A tryptophan on a helix near the N terminus is the most distinctive residue of this site on a MarR family winged helix-turn-helix transcriptional regulator from Rhizobiaceae. The rest of the site is largely helical and mixes aliphatic side chains with charged ones. The binder is an 83-residue, four-helix minibinder. All structures and binding effects described here are computed, and none comes from experiment.

Target sequence: MPRQQTKTPRPSGMSARRIWANAAVRCRPSPQPAPVTKINAALKSHELTGEQAVVLETIAALDSPRVTDLRVALGLDPSTVSANLKPLLKRQFVVITEDVSNRRVRRVKLTGEGEMRLQWSRKILTTMDEAIKQKLAAHGVLEDVVAALRLLSRP

Starting binder sequence: SIEEIIDELEELLENDNEEEFRKLARKSYRRFGEFMIIQILNRIVEALDNGDQEKFERYFDLLEVYTEEARKVEEEEEEEEEQ

Co-folded model of the target and the binder:
């Protein structure tokens, strides 16, 4: 087992160059719209930004966190968290409630509508993953990308 | 934003700042999970679509190192849950 060679912060780059050379032979440059644009449009029609979707997911994962716990978990400053929470509160995707044991402590909880929006956001994420895989396949690199991810993840 | 985090990760990797890369990679993966990986993959697709070899190599290298850190986070969380 090579010492530190598999843990270097920069791979050798040999596999990436080999993958690129293979893709360049099979693919022609295309002026096709980037899949990001189509995916961002789908997110906008779902009425959530990507950051708002992450806020909802974090609230679900932490199970009714305090607002301060949510800020720490998201690693965001208070004004950014408040800016993301305000529209979610207005649309009743979340509510702020008093802690059962201490009425001065406030917690953020998903509503039923918030949970439904989270599920729709997860479906959009799956659609993005599928669109990206189709593009990688069209360039002939999907198997190389998947193999690289599996090597790092180890079965 | 996720895109700003990816830009910072790319800079840290270019500068061989391994410790700060690891800290940010693990923190961002705990926060955003799969969204981070999908956005890195999207940058790879964009580089392929634009014929930009330099960006392709950078983001492919970033993907490999980032997913290694993500795997370690998942292993650590599984161990903590079993305690």
């Amino acid at each position: 087992m090579p010492r530190q060679q598999t843990k270097t912060p920069r791979p050798s780059g040999m596999s990436a160059r080999r993958i690129w050379a293979n893709a360049a032979v099979r693919c022609r440059p295309s002026p096709q719209p980037a899949p990001v644009t189509k995916i961002n449009a789908a997110l906008k029609s779902h009425e959530l930004t990507g950051e708002q979707a992450v806020v909802l997911e974090t609230i679900a994962a932490l199970d009714s966190p305090r607002v301060t716990d949510l800020r720490v978990a998201l690693g965001l400053d208070p004004s950014t968290v408040s800016a993301n929470l305000k529209p979610l509160l207005k649309r009743q995707f979340v509510v702020i409630t008093e802690d059962v044991s201490n009425r001065r402590v406030r917690r953020v909880k998903l509503t039923g509508e918030g949970e439904m929006r989270l599920q729709w956001s997860r479906k959009i994420l799956t659609t993005m993953d599928e669109a990206i895989k189709q593009k990688l396949a069209a360039h002939g690199v999907l198997e190389d990308v998947v193999a690289a991810l599996r090597l790092l993840s180890r079965p | 934003s996720i895109e700003e985090i990816i830009d910072e990760l790319e800079e840290l990797l270019e500068n061989d700042n391994e410790e700060e890369f690891r800290k940010l990679a693990r923190k961002s993966y705990r926060r955003f999970g799969e969204f981070m990986i999908i956005q890195i993959l999207n940058r790879i697709v964009e580089a392929l679509d634009n014929g930009d070899q330099e960006k392709f190599e950078r983001y492919f290298d970033l993907l490999e190192v980032y997913t290694e850190e993500a795997r370690k986070v998942e292993e650590e969380e599984e161990e903590e849950e079993e305690q």

Each step makes substitutions in the parent sequence, the best binder so far, which is replaced only when predicted binding improves.

Step 1 is D49T+F56D. Binder Asp49 forms a salt bridge with target Lys135 and a hydrogen bond with His139, while binder Phe56 rests against target Ala16, Ile19 and Trp20. Predicted binding is reduced. The variant cannot be placed reliably, but losing an ion pair and putting a carboxylate against a nonpolar patch are both plausible costs.

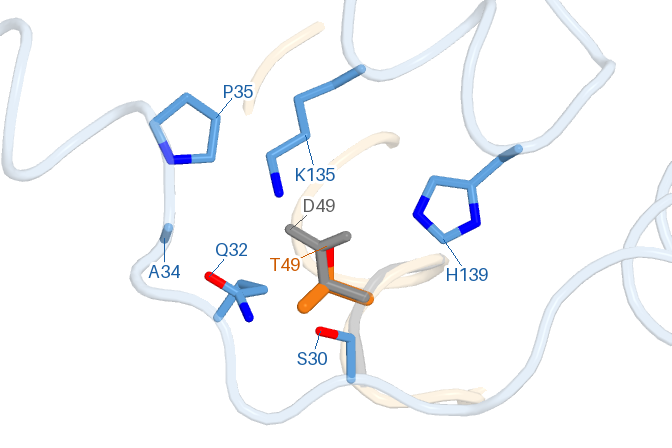
D49T overlaid on the parent pose near target Lys135 and His139, with the old side chain gray, the new one orange and target residues blue. The close-ups each come from a single predicted structure, whose polar contacts are dashed; only those that persist from model to model count as bonds in the text.

Step 2, L48A+F60L, alters the binder leucine lying against target Trp20 and His139 and the phenylalanine covering target Ala16, Ile19, Val145 and Ala148. The pair is predicted to be very harmful, and no dependable binding mode emerges. Both side chains shrink, which probably leaves hydrophobic surface unfilled.

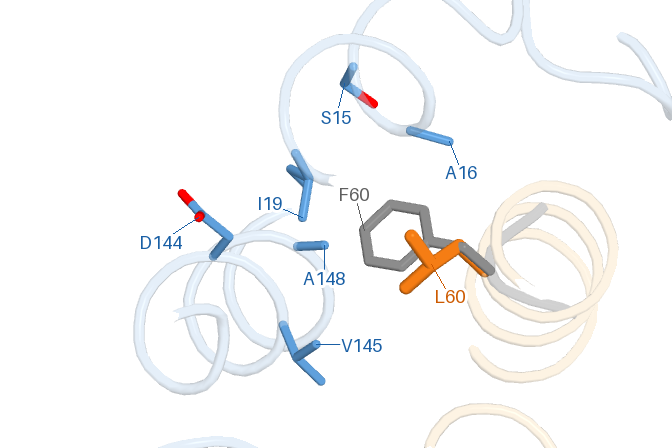
F60L overlaid on the parent pose among target Ala16, Ile19, Val145 and Ala148.

In step 3, D16K+F56M, binder Asp16 is a loop residue with no lasting target contact, and Phe56 sits on the patch around target Trp20. Predicted binding is reduced, and the pose is uncertain. Flexible methionine may replace the aromatic ring poorly, although an effect of the loop charge is not excluded.

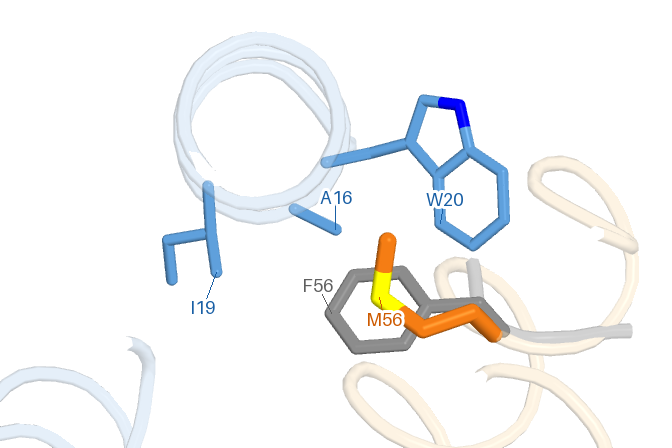
F56M overlaid on the parent pose beside target Ala16, Ile19 and Trp20.

Step 4 introduces E18R+E57Q. Binder Glu18 grazes target Lys7, and binder Glu57 touches target Ala16 and forms a salt bridge with Arg17. The substitutions are predicted to be harmless. Neither new residue holds a contact, and the binder shifts, parting its Thr67 from target Leu149. The bridge to Arg17 thus appears dispensable.

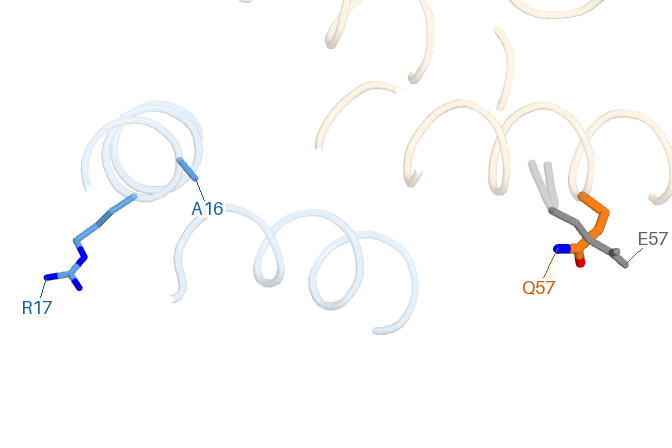
E57Q with target Ala16 and Arg17.

Step 5 combines N42I+Q53F. Binder Asn42 contacts target Val36, and binder Gln53 both leans on and hydrogen-bonds to target Trp20. Predicted binding is essentially unchanged. In a shifted pose, Ile42 reaches target Val36, Asn40 and Met128, and binder Glu3 and Gln39 gain polar contacts with target Lys44 and Asn40. Phe53 disengages and binder Thr67 leaves target Leu149, so gains and losses may cancel.

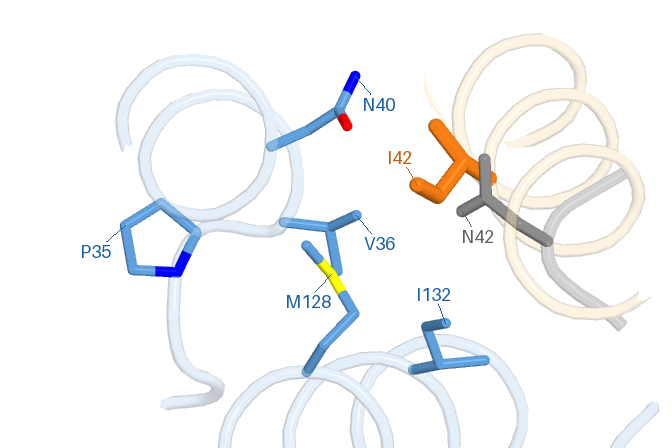
N42I among target Val36, Asn40 and Met128.

Step 6, L13V+L48F, changes a binder leucine that skims target Arg10 and the one beside target Trp20 and His139. Predicted binding is greatly reduced, with no reliable pose. Alanine and phenylalanine at position 48 both accompany large losses, suggesting a leucine-sized space, though neither is tested alone.

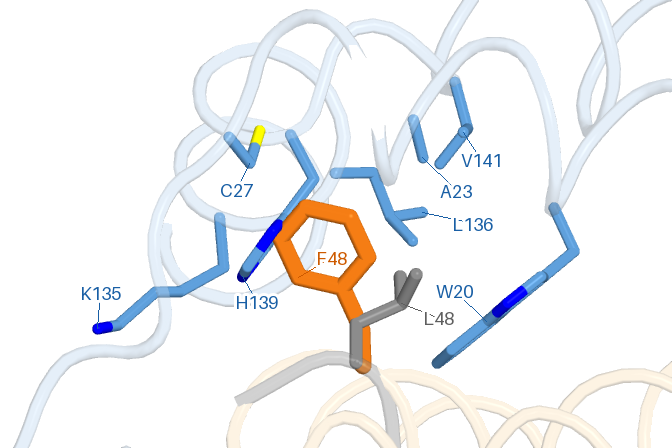
L48F overlaid on the parent pose near target Trp20, Leu136 and His139.

Step 7 applies Q53M+E57W to the binder's partners for target Trp20 and Arg17, respectively. This is predicted to be very harmful, and the binder's placement becomes uncertain. Both original contacts were given up earlier without net cost, so the new side chains, perhaps the bulky tryptophan especially, are the likelier problem.

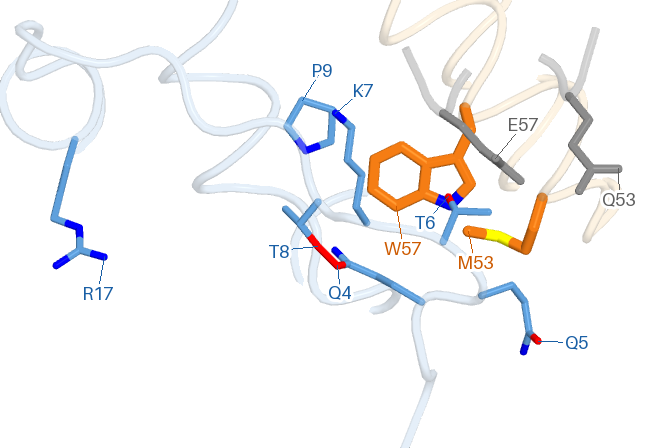
Q53M+E57W with target Arg17 and the segment from Gln4 to Pro9.

In step 8, Q53W+D61P, binder Gln53 again starts against target Trp20, while binder Asp61 only brushes target Ala16. Predicted binding is sharply reduced. No trustworthy pose is available, but proline probably disrupts binder helix 4 by removing a backbone hydrogen bond, and the added bulk at position 53 may contribute.

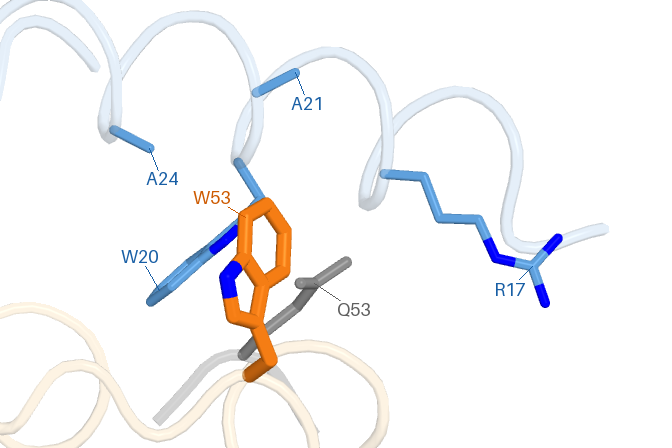
Q53W overlaid on the parent pose beside target Arg17, Trp20, Ala21 and Ala24.

Step 9 is I38R+E81L. Binder Ile38, in helix 3, lies against target Met128, and binder Glu81 has no persistent partner. Predicted binding is improved, and the variant becomes the parent sequence. The pose shifts, with Arg38 touching target Leu125 and forming a salt bridge with Asp129, while Leu81 remains free. Arginine plausibly suits this spot because its aliphatic stem can cover a leucine while its charged tip meets the neighboring acid.

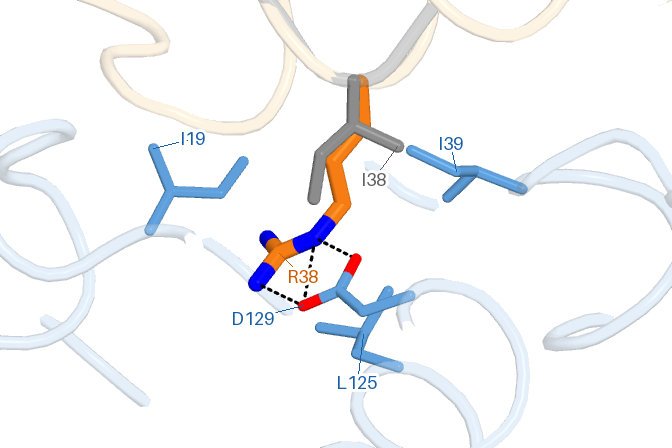
I38R near target Leu125 and Asp129, with the previous binder overlaid on the new pose.

Step 10, R38I+N42L, replaces that bridging arginine along with the binder asparagine on target Val36. The combination is predicted to be harmful. The binder moves, Ile38 returns to target Met128, and Leu42 meets target Met128 and Ile132. These nonpolar contacts apparently fail to replace the salt bridge, which supports a role for Arg38 in the previous gain.

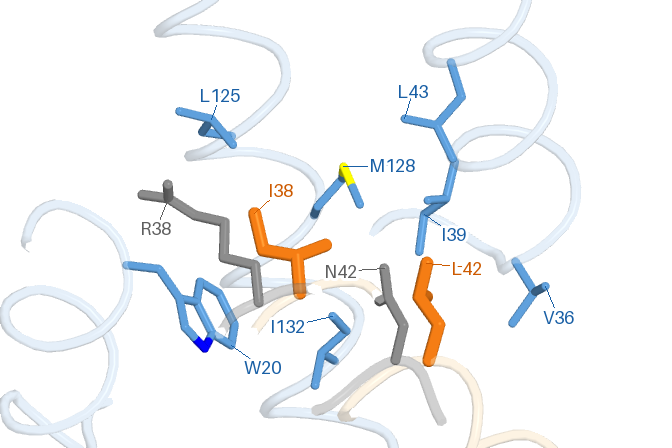
R38I+N42L among target Val36, Leu125, Met128 and Ile132.

Step 11 makes E80P+Q83E at the binder's C terminus, where Glu80 contacts target Lys7 and Gln83 scarcely reaches it. Predicted binding is unchanged. Neither replacement keeps a steady contact, and proline is probably tolerated because little helix follows it.

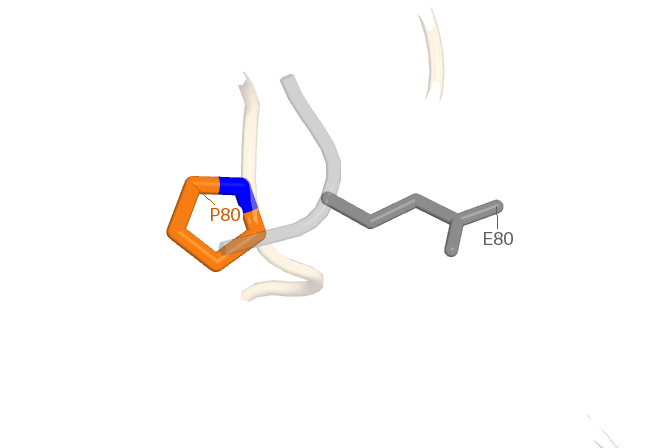
E80P with the previous binder overlaid on the new pose and no target residue near enough to draw.

In step 12, F35L+E64K, binder Phe35 sits among target Met14, Ala53, Val54 and Leu125, and binder Glu64 grazes target Ala148. The pair is predicted to be helpful and is carried forward. As the pose adjusts, Leu35 keeps target Val54 and Leu125 and picks up Ile39 and Gly50, while Lys64 stays marginal. Leucine may fit this hydrophobic pocket better than a rigid ring, although the charge reversal could also contribute.

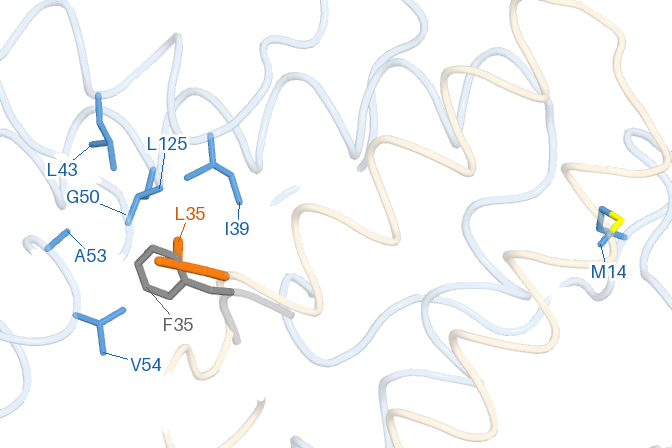
F35L among target Met14, Ile39, Gly50, Val54 and Leu125.

Step 13 is F56M+F60A. In the current parent sequence, Phe56 contacts target Val141, and Phe60 spans target Asp144, Val145 and Ala148. Predicted binding is reduced. Both new residues lie against target Trp20 in an altered pose, and binder Leu63 and Thr67 lose target Leu149 and Leu151. The rings therefore seem to hold helix 4 along the target's C-terminal helix.

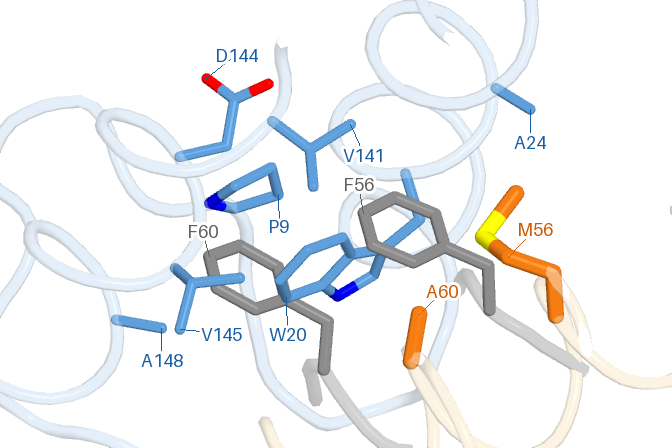
F56M+F60A with target Trp20, Ala24, Val141, Val145 and Ala148.

Step 14, K64L+E74K, involves binder Lys64, in slight contact with target Ala148, and binder Glu74, which has no stable partner. It is predicted to be harmless. Leu64 settles onto Ala148, Lys74 brushes target Leu152, and a shift brings binder Leu48 and Gln53 onto target Trp20. The contacts do not explain why these additions bring no gain.

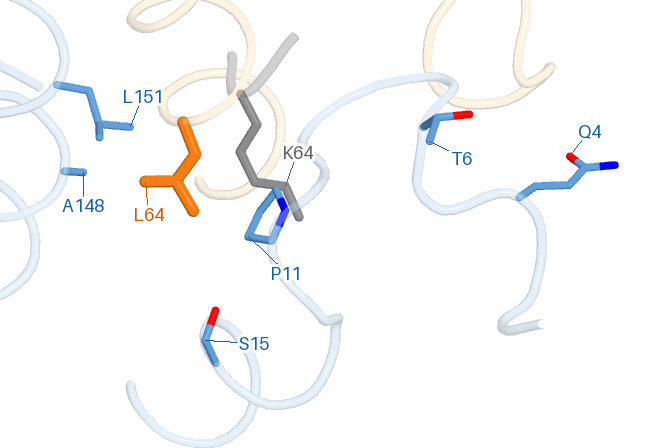
K64L near target Ala148 and Leu151.

Step 15 introduces V45N+E68V. Binder Val45 nestles against target Val36, Lys135 and Leu136, while binder Glu68 just reaches target Leu151. The change is predicted to be harmful. Asn45 hydrogen-bonds to the backbone of target Ile132 and Leu136, Val68 stays peripheral, and binder Ile37 and Arg71 gain contacts. The cost of stripping water from an amide in nonpolar surroundings may outweigh these additions.

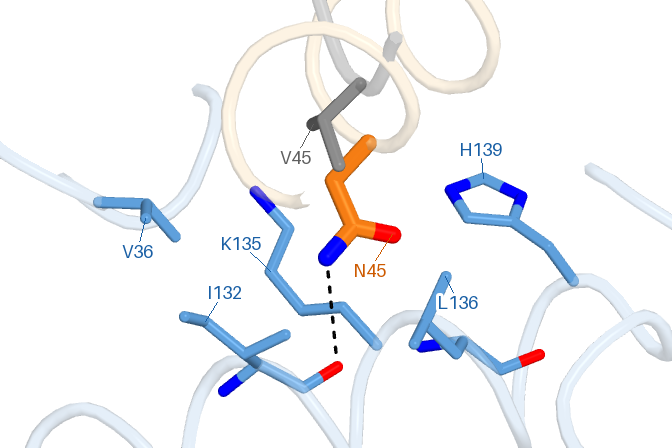
V45N among target Val36, Ile132, Lys135 and Leu136.

In step 16, R31K+D49Q, binder Arg31 pairs with target Glu51 and rests on Leu76, and binder Asp49 engages target Lys135 and His139. Predicted binding is reduced. The pose shifts, Lys31 retains only Leu76, and Gln49 hardly touches the former partners. Loss of the salt bridges is the likely cause, even though position 31 keeps its positive charge.

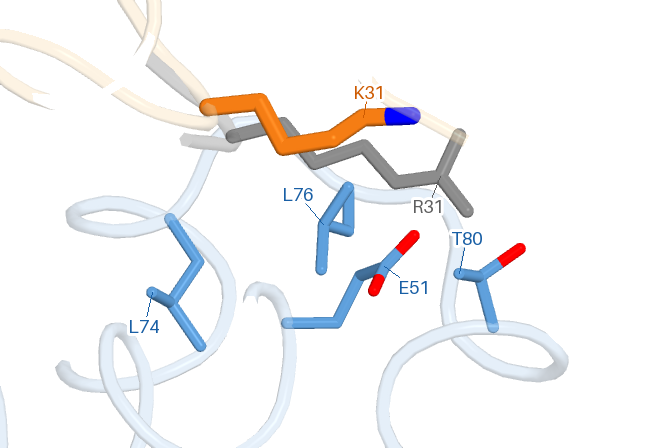
R31K with target Glu51, Leu74 and Leu76.

Step 17 combines F32Y+E77I. Binder Phe32 lies against target Glu51, and binder Glu77 skims target Ala73. Predicted binding is improved, and both substitutions enter the parent sequence. Tyr32 keeps the ring contact and adds a hydrogen bond to Glu51, while Ile77 seats against Ala73. Among other adjustments, binder Arg30 gains target Leu74 and a hydrogen bond to the Val72 backbone. The hydroxyl, the new nonpolar contact or both may be responsible.

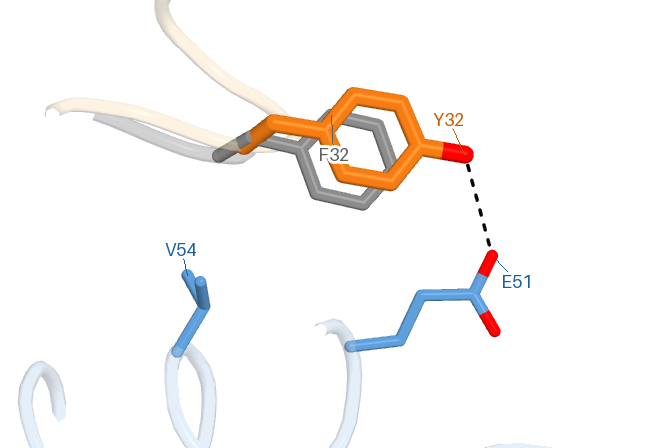
F32Y beside target Glu51 and Val54.

Step 18 is I6V+E74K. Binder Ile6 makes no lasting target contact, and binder Glu74 lightly touches target Ser12, Met14 and Ser15. These substitutions leave predicted binding unchanged. In a shifted pose, Lys74 hydrogen-bonds to the backbone of target Leu152 and binder Arg71 meets target Leu151. A bond at the interface rim may add little because water competes for it.

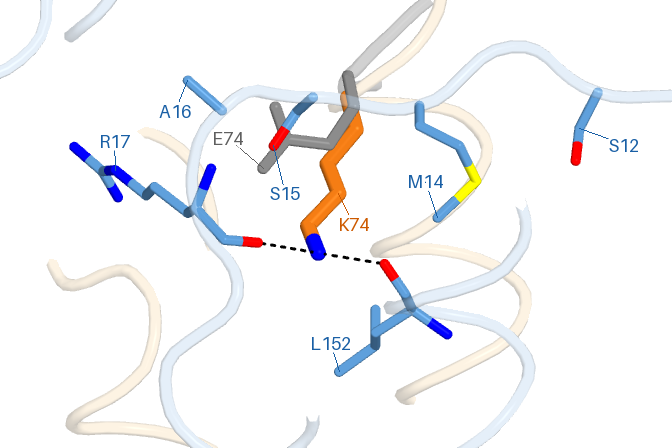
E74K with target Ser12, Met14, Ser15 and Leu152.

Step 19, Y32E+F56H, replaces the binder tyrosine bonded to target Glu51 and the phenylalanine on target Val141. The pair is predicted to be harmful. Glu32 puts a negative charge next to Glu51, His56 barely reaches Val141, and binder Leu81 loses target Leu62. Charge repulsion and weaker hydrophobic packing are both likely contributors.

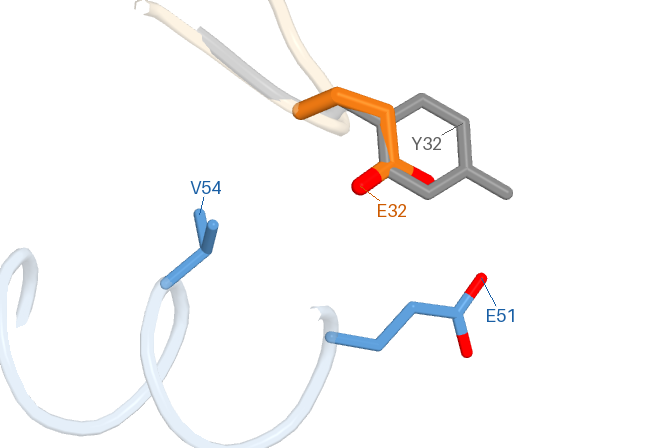
Y32E beside target Glu51 and Val54.

The best design is the one from step 17, which carries F32Y+F35L+I38R+E64K+E77I+E81L. Its predicted binding is greatly improved over the start, and its interface is modelled with confidence.

Final binder sequence: SIEEIIDELEELLENDNEEEFRKLARKSYRRYGELMIRQILNRIVEALDNGDQEKFERYFDLLKVYTEEARKVEEEIEEELEQ

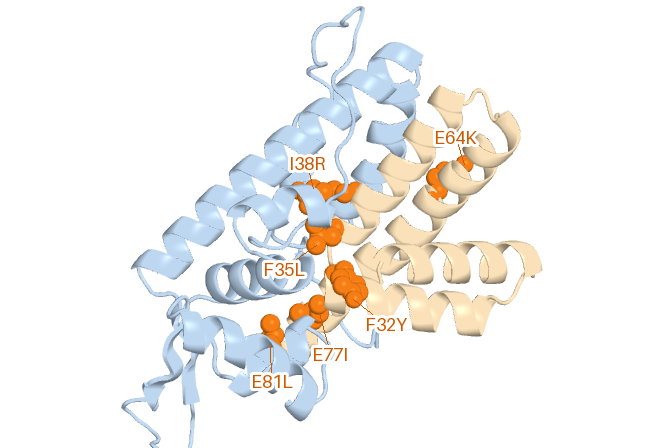
The whole final complex, with the target pale blue, the binder pale orange and side chains that differ from the start as orange spheres.

The predictions favor a hydrophobic interface bordered by matched polar groups, although the paired substitutions make each individual preference an inference. The nonpolar part calls for binder Leu35 in the pocket of target Ile39, Gly50, Val54 and Leu125, and for aliphatic residues at binder positions 41, 45 and 48, facing target Trp20 and the helix from Ile132 to His139. Phenylalanines at binder positions 56 and 60 cover the target from Val141 to Ala148. Binder Ile77 and Leu81 extend the nonpolar contact to target Ala73, Val72 and Leu62.

Among polar positions of the binder, the predictions favor Arg38 opposite target Asp129, Asp49 opposite target Lys135 and His139, and Arg31 and Tyr32 beside target Glu51. They disfavor an acid at binder position 32, a polar residue at 45, a much smaller or larger residue at 48, replacement of the rings at 56 and 60, and proline within the contacting stretch of helix 4. Tryptophan at 53 or 57 also accompanies large predicted losses, while extra contacts from positions 64 and 74 bring no computed benefit.